The target is the cytochrome c subunit of a bacterial photosynthetic reaction center.

Target sequence: MTTRFLVASLLVLFATGAISETPKENPKVTELLASIKGKENLPAGEVFKNVKLLKDVPAARLLRIMDMGYSRALGVDCDHCHVEDRWEADEKRPKLAAREMMNMTGQINDMLVKMQNIDNTEPAVNCTTCHRGYVKPALQMK

Starting nanobody, numbered sequentially along the chain like the target: DVQLVESGGGLVQPGGSLRLSCAASESIDVLAPMAWYRQGPGEQRELVAVITSNRVTRYADSVKGRFTISRDNAKNMVYLLMSNLRPEDTAVYYCNRVGGGPWGQGTQVTVSS

Every structure and effect described here comes from a prediction model's assessment of the interface, not from measurement.

## Candidate 1: R58K

The CDR2 mutation R58K was predicted to be tolerated. Arg58 had rested against the target's Val113 and hydrogen-bonded to its Met115 backbone, whereas lysine reached the backbone of Thr121. One long, positive side chain apparently served about as well as another, and the starting design remained the template.

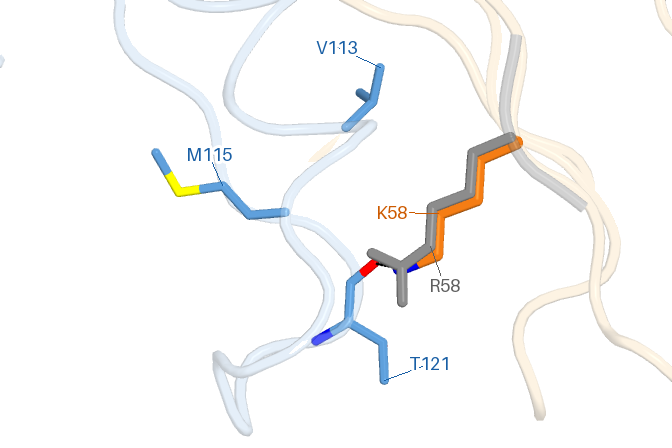
R58K near the target's Val113, Met115 and Thr121, with the old side chain in gray, the new one in orange and target residues in blue. The close-ups each come from a single predicted structure, whose polar contacts are dashed; a bond that most other predictions lack is treated as absent in the text.

## Candidate 2: V50L, N54Y, V98M

With V50L and N54Y in CDR2 and V98M in CDR3, the modelled interaction got much weaker. In the template, Val50 grazed the target's Val113, Asn54 hydrogen-bonded to Asp110, and Val98 lay against Glu122 and Ala124. The model could not place the variant reliably, so crowding by these larger side chains was only a possible explanation.

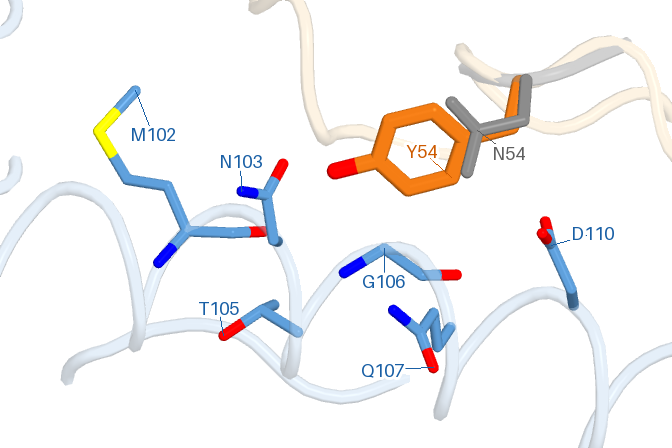
N54Y, with the variant laid onto the earlier pose, near the target's Gly106, Gln107 and Asp110.

## Candidate 3: I28W

Placing I28W in CDR1 was predicted to boost binding. Ile28 had no consistent contact, while the tryptophan brushed the target's helical residues Arg61 and Ile65. Its broad ring may have begun to cover that surface, although such light contact explained little. This became the template.

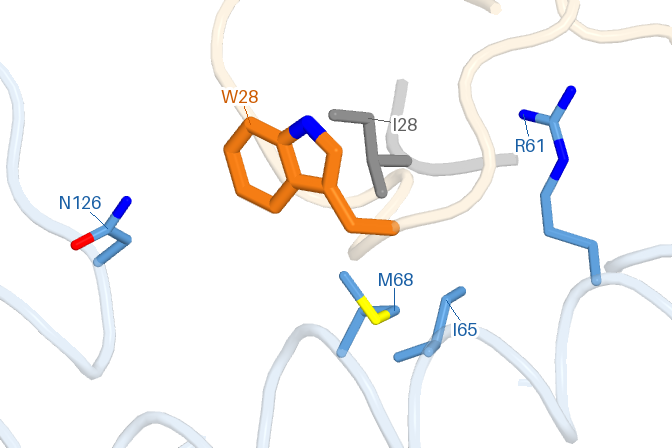
I28W beside the target's Arg61, Ile65, Met68 and Asn126.

## Candidate 4: D29F, N54L

Combining D29F in CDR1 with N54L in CDR2 made the nanobody far less likely to bind, by the model, and left no dependable pose. Asp29 had only skimmed the target's Ile65 and Tyr70, but Asn54 had hydrogen-bonded to Asp110. Leucine is similar in size to asparagine yet cannot make that bond, a plausible cost that could not be separated from the effect of D29F.

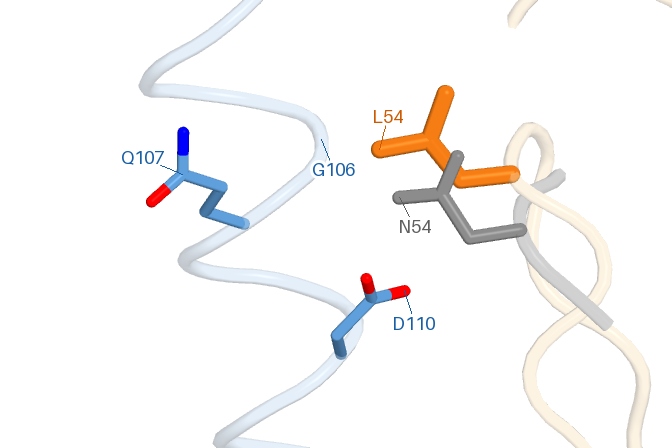
N54L near the target's Gly106, Gln107 and Asp110.

## Candidate 5: L31F

The modelled interaction got stronger with L31F in CDR1. Leucine had packed against the target's Met102. Phenylalanine added Thr105, and its backbone hydrogen-bonded to Asn109, suggesting that the larger ring seated the loop better on this helix.

Neighboring binder residues gained too: the Ser27 backbone bonded to the target's Arg61, Trp28 met Met68, and Asp29 bonded to Asn126. Some packing by the binder's Val30, Asn76 and Val98 was lost. L31F was carried forward.

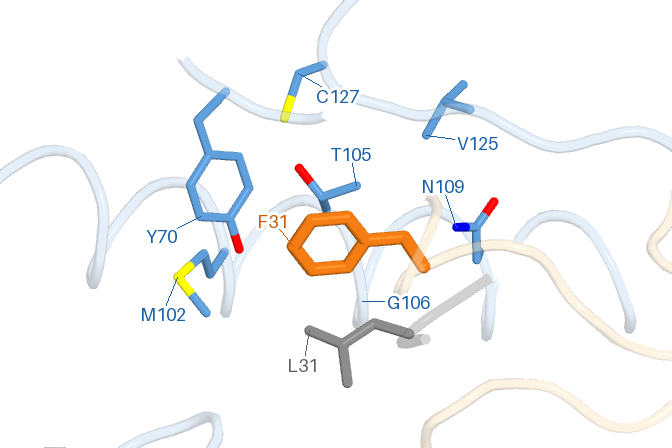
L31F among the target's Tyr70, Met102, Thr105 and Asn109.

## Candidate 6: S27D

S27D, also in CDR1, left predicted binding essentially unchanged. Serine and aspartate both hydrogen-bonded to the target's Arg61 through their backbone, which probably made the swap unimportant. The added negative charge formed no salt bridge, and the template stayed as it was.

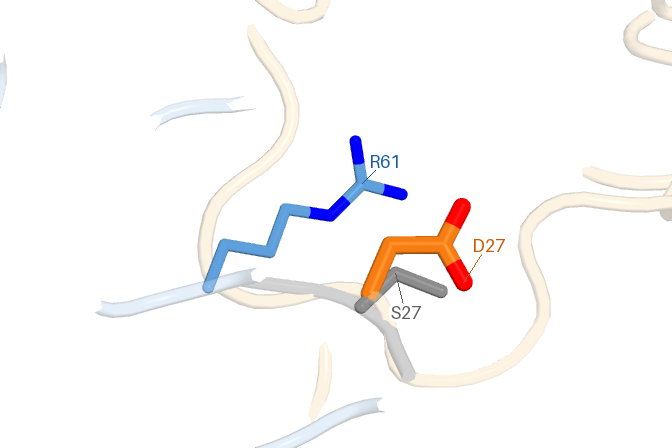
S27D next to the target's Arg61.

## Candidate 7: V50L, S53G, G99L

Together, V50L and S53G in CDR2 and G99L in CDR3 were predicted to diminish binding. Leu50 kept the target's Val113 and added Glu122, while Gly53 gave up a faint contact with Gly106. Leu99 covered Ala124, Val125 and Asn126, where glycine had merely grazed Glu122.

However, the binder's Ser27 and Asp29 lost their hydrogen bonds to Arg61 and Asn126. The extra packing may have come at the expense of CDR1's fit.

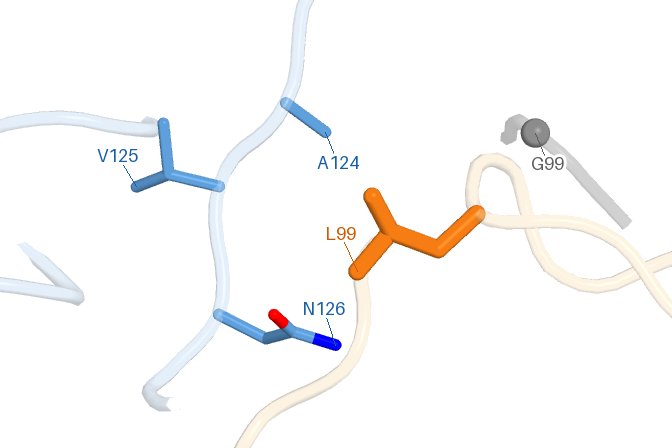
G99L alongside the target's Ala124, Val125 and Asn126.

## Candidate 8: P33V, V98H

Pairing P33V in CDR1 with V98H in CDR3 was predicted to be advantageous. Val33 kept proline's contacts with the target's Asn109 and Ala124. Val98 had simply leaned on Glu122, but histidine packed along Thr121, Glu122 and Pro123 and hydrogen-bonded to the backbone of the first two.

A polar ring plausibly suits an exposed loop backbone, though neither mutation was tested alone. The binder's Phe31 also reached Asn126 and Cys127, and both mutations entered the template.

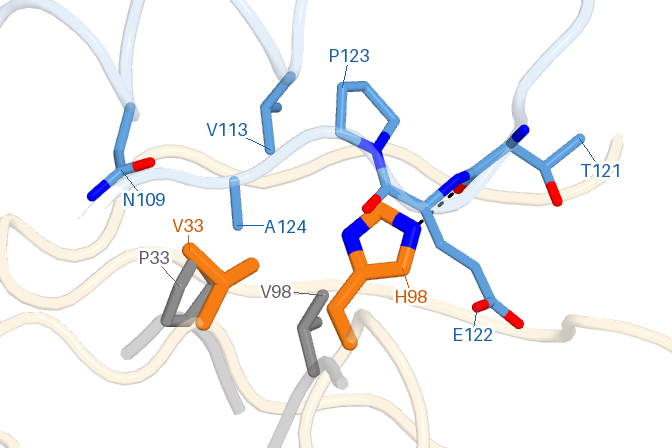
V98H and P33V with the target's Asn109, Thr121, Glu122, Pro123 and Ala124.

## Candidate 9: S27R, N54S

Predicted binding fell sharply with S27R in CDR1 and N54S in CDR2. Arg27 kept the backbone bond to the target's Arg61, and Ser54 still bonded to Asp110, but each lost its packing against that partner. Repulsion between the arginines or the shorter reach of serine might have contributed, though the modest contact changes did not fully explain the drop.

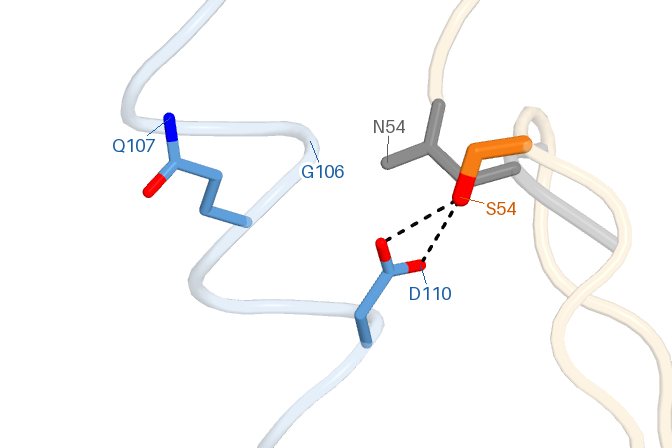
N54S near the target's Gly106, Gln107 and Asp110.

## Candidate 10: S27T, V33A, V56F

S27T and V33A in CDR1, with V56F in CDR2, were predicted to be severely damaging. Ser27 had contacted the target's Arg61, Val33 had lain against Asn109 and Ala124, and Val56 had covered Asp110, Val113 and Lys114. Alanine could have left a gap, or phenylalanine could have crowded the helix, but no trustworthy pose emerged to tell.

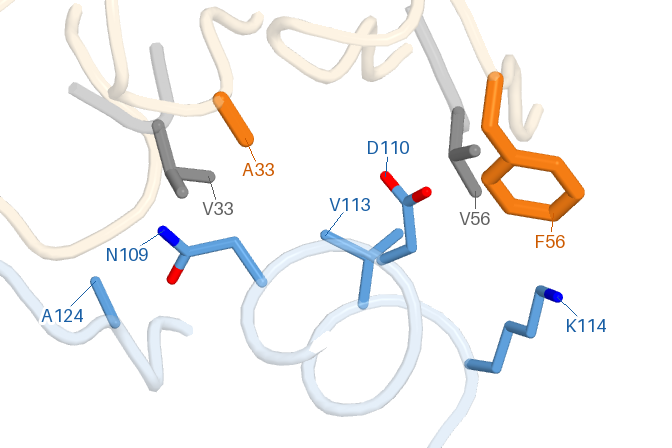
V56F and V33A near the target's Asn109, Asp110, Val113, Lys114 and Ala124.

## Candidate 11: E26W, V30P, R58N

A nanobody carrying E26W and V30P in CDR1 and R58N in CDR2 was more likely to bind, by the model. Glu26 had lacked a stable contact, whereas Trp26 bonded through its backbone to the target's Arg61. Pro30 retained valine's contact with Ile65, and Asn58 kept arginine's bond to the Val113 backbone without the packing.

In CDR3, His98 bonded to the target's Pro123 backbone and the Gly99 backbone to Glu122, while a few contacts elsewhere disappeared. Proline may have steadied CDR1, but no single mutation could be credited. All three joined the template.

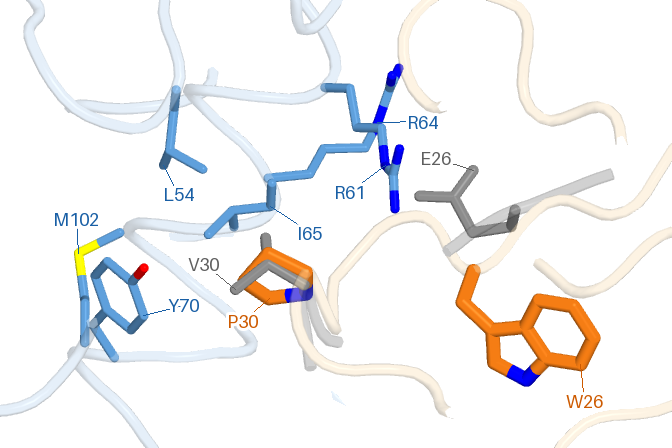
V30P and E26W near the target's Arg61, Arg64, Ile65 and Tyr70.

## Candidate 12: W26F, H98S

W26F in CDR1 plus H98S in CDR3 weakened the modelled interaction. Phe26 preserved the backbone bond to the target's Arg61. Ser98 still touched Glu122, but bonded to that residue's backbone instead of Pro123's. Both replacements were smaller and may have fitted less closely, though the contacts were too similar to say.

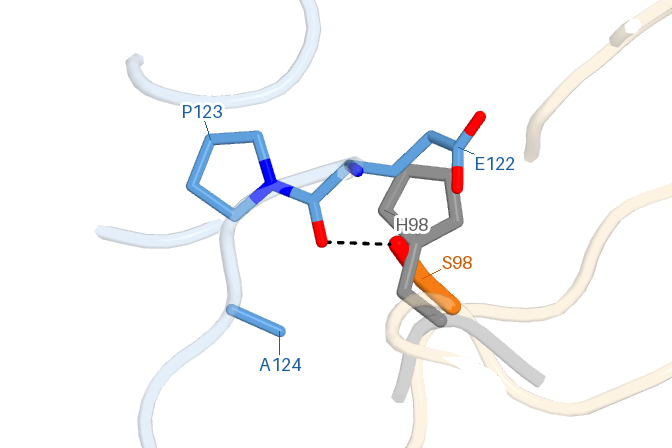
H98S beside the target's Glu122, Pro123 and Ala124.

## Candidate 13: W26E, F31L, G101T

The reversions W26E and F31L in CDR1, joined by G101T in CDR3, were predicted to diminish binding greatly. Glu26 traded the backbone bond to the target's Arg61 for a salt bridge with Arg64, and position 101 made no lasting contact either way.

Leu31 kept only Met102, losing Thr105, Asn109 and Asn126. The binder's Trp28 also left Met68, and Asp29 left Asn126. This largely reversed the gains of candidate 5, pointing to F31L as a likely cause.

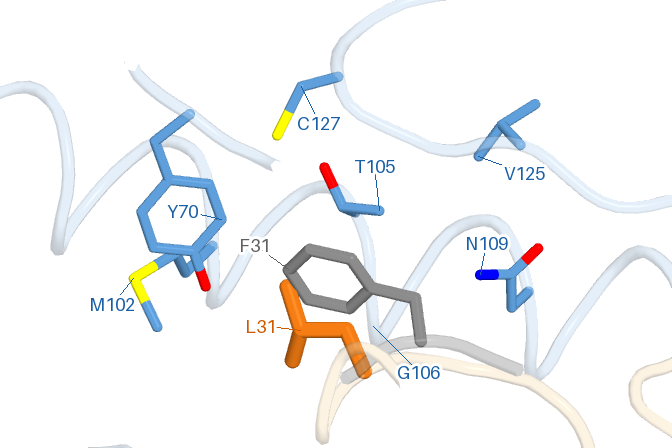
F31L among the target's Tyr70, Met102, Thr105 and Asn109.

## Candidate 14: D29A

On its own, D29A in CDR1 made the modelled interaction much weaker. Aspartate had packed against and hydrogen-bonded to the target's Asn126, while alanine only brushed Ile65. The binder's Phe31, Val33 and Thr52 also lost packing against Asn126, Ala124 and Asn109, respectively. The carboxylate, a good partner for an amide, seemed to help position the wider interface.

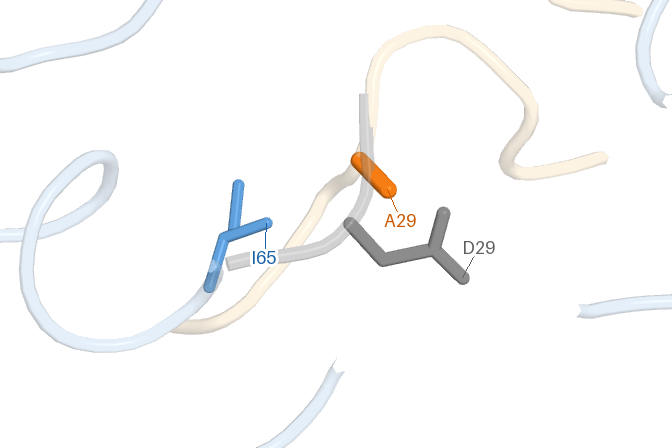
D29A near the target's Ile65, with the old binder laid onto the new pose.

## Candidate 15: S53V, T57V

The CDR2 mutations S53V and T57V were predicted to be tolerated. Val53 dropped serine's marginal contact with the target's Gly106, and Val57 kept threonine's backbone bond to Lys114. Neither hydroxyl appeared important, and the template was retained.

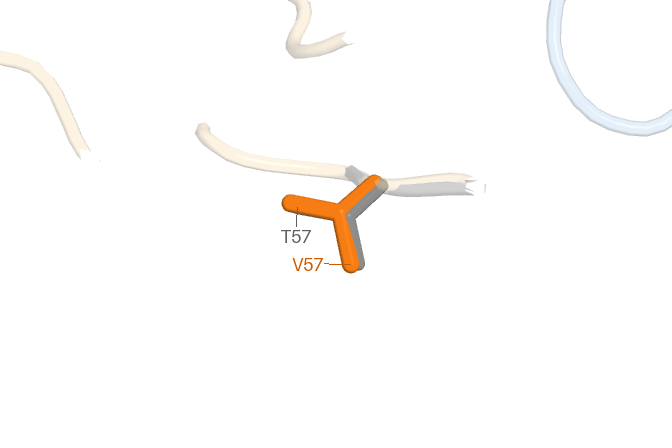
T57V, with no target residue close enough to be drawn.

## Candidate 16: V50M, G99K

With V50M in CDR2 and G99K in CDR3, binding became far less likely, by the model. Val50 had packed against the target's Val113, but methionine only skimmed Val113, Thr121 and Glu122. Lys99 lost glycine's backbone bond to Glu122 and formed no salt bridge, and neighboring His98 lost its bond to Pro123. Longer side chains may have disturbed a close fit.

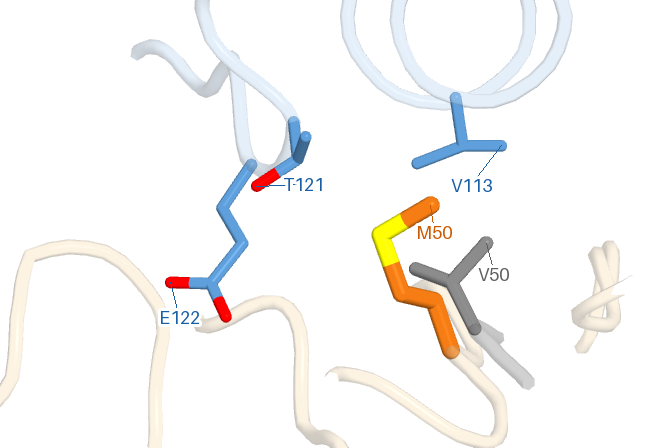
V50M near the target's Val113, Thr121 and Glu122.

## What the predictions favor

The best design was candidate 11, with a confidently modelled interface and much stronger predicted binding than the start. It carried E26W, I28W, V30P, L31F, P33V, R58N and V98H.

Final sequence: DVQLVESGGGLVQPGGSLRLSCAASWSWDPFAVMAWYRQGPGEQRELVAVITSNRVTNYADSVKGRFTISRDNAKNMVYLLMSNLRPEDTAVYYCNRHGGGPWGQGTQVTVSS

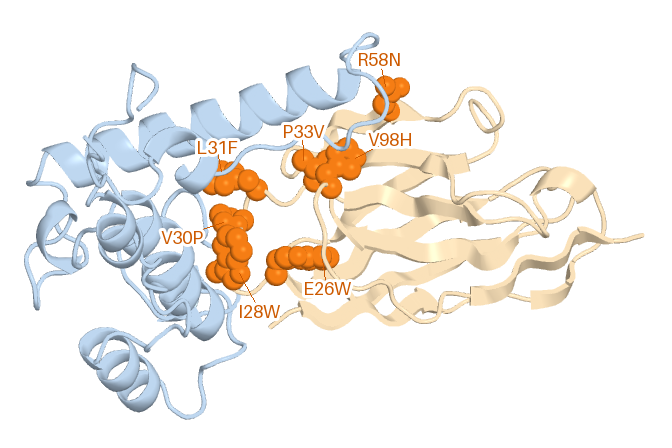
The whole final complex, with the target in pale blue, the binder in pale orange and side chains that differ from the start as orange spheres.

The clearest preferences, supported by single mutations, lay in CDR1. The predictions favored tryptophan at 28, which ended up against the target's Met68, aspartate at 29 to bond with Asn126, and phenylalanine at 31 against Met102 and Thr105.

Elsewhere the evidence came mostly from combinations. In CDR2, the favored design placed the small polar Thr52 and Asn54 at the target's Asp110, with compact valines at 50 and 56 against Val113 and Lys114. The target's loop around Glu122 and Pro123 took hydrogen bonds from His98, the Gly99 backbone and framework Tyr37. Binder positions 27, 53, 57 and 58 accepted some substitutions, plausibly because their contacts were faint or involved backbone atoms.

The predictions argued against shrinking Phe31, removing Asp29's carboxylate and, less certainly, replacing Asn54 or enlarging positions 50, 56 and 99. New packing or a new salt bridge did not pay off when the existing CDR1 hydrogen bonds were lost along the way.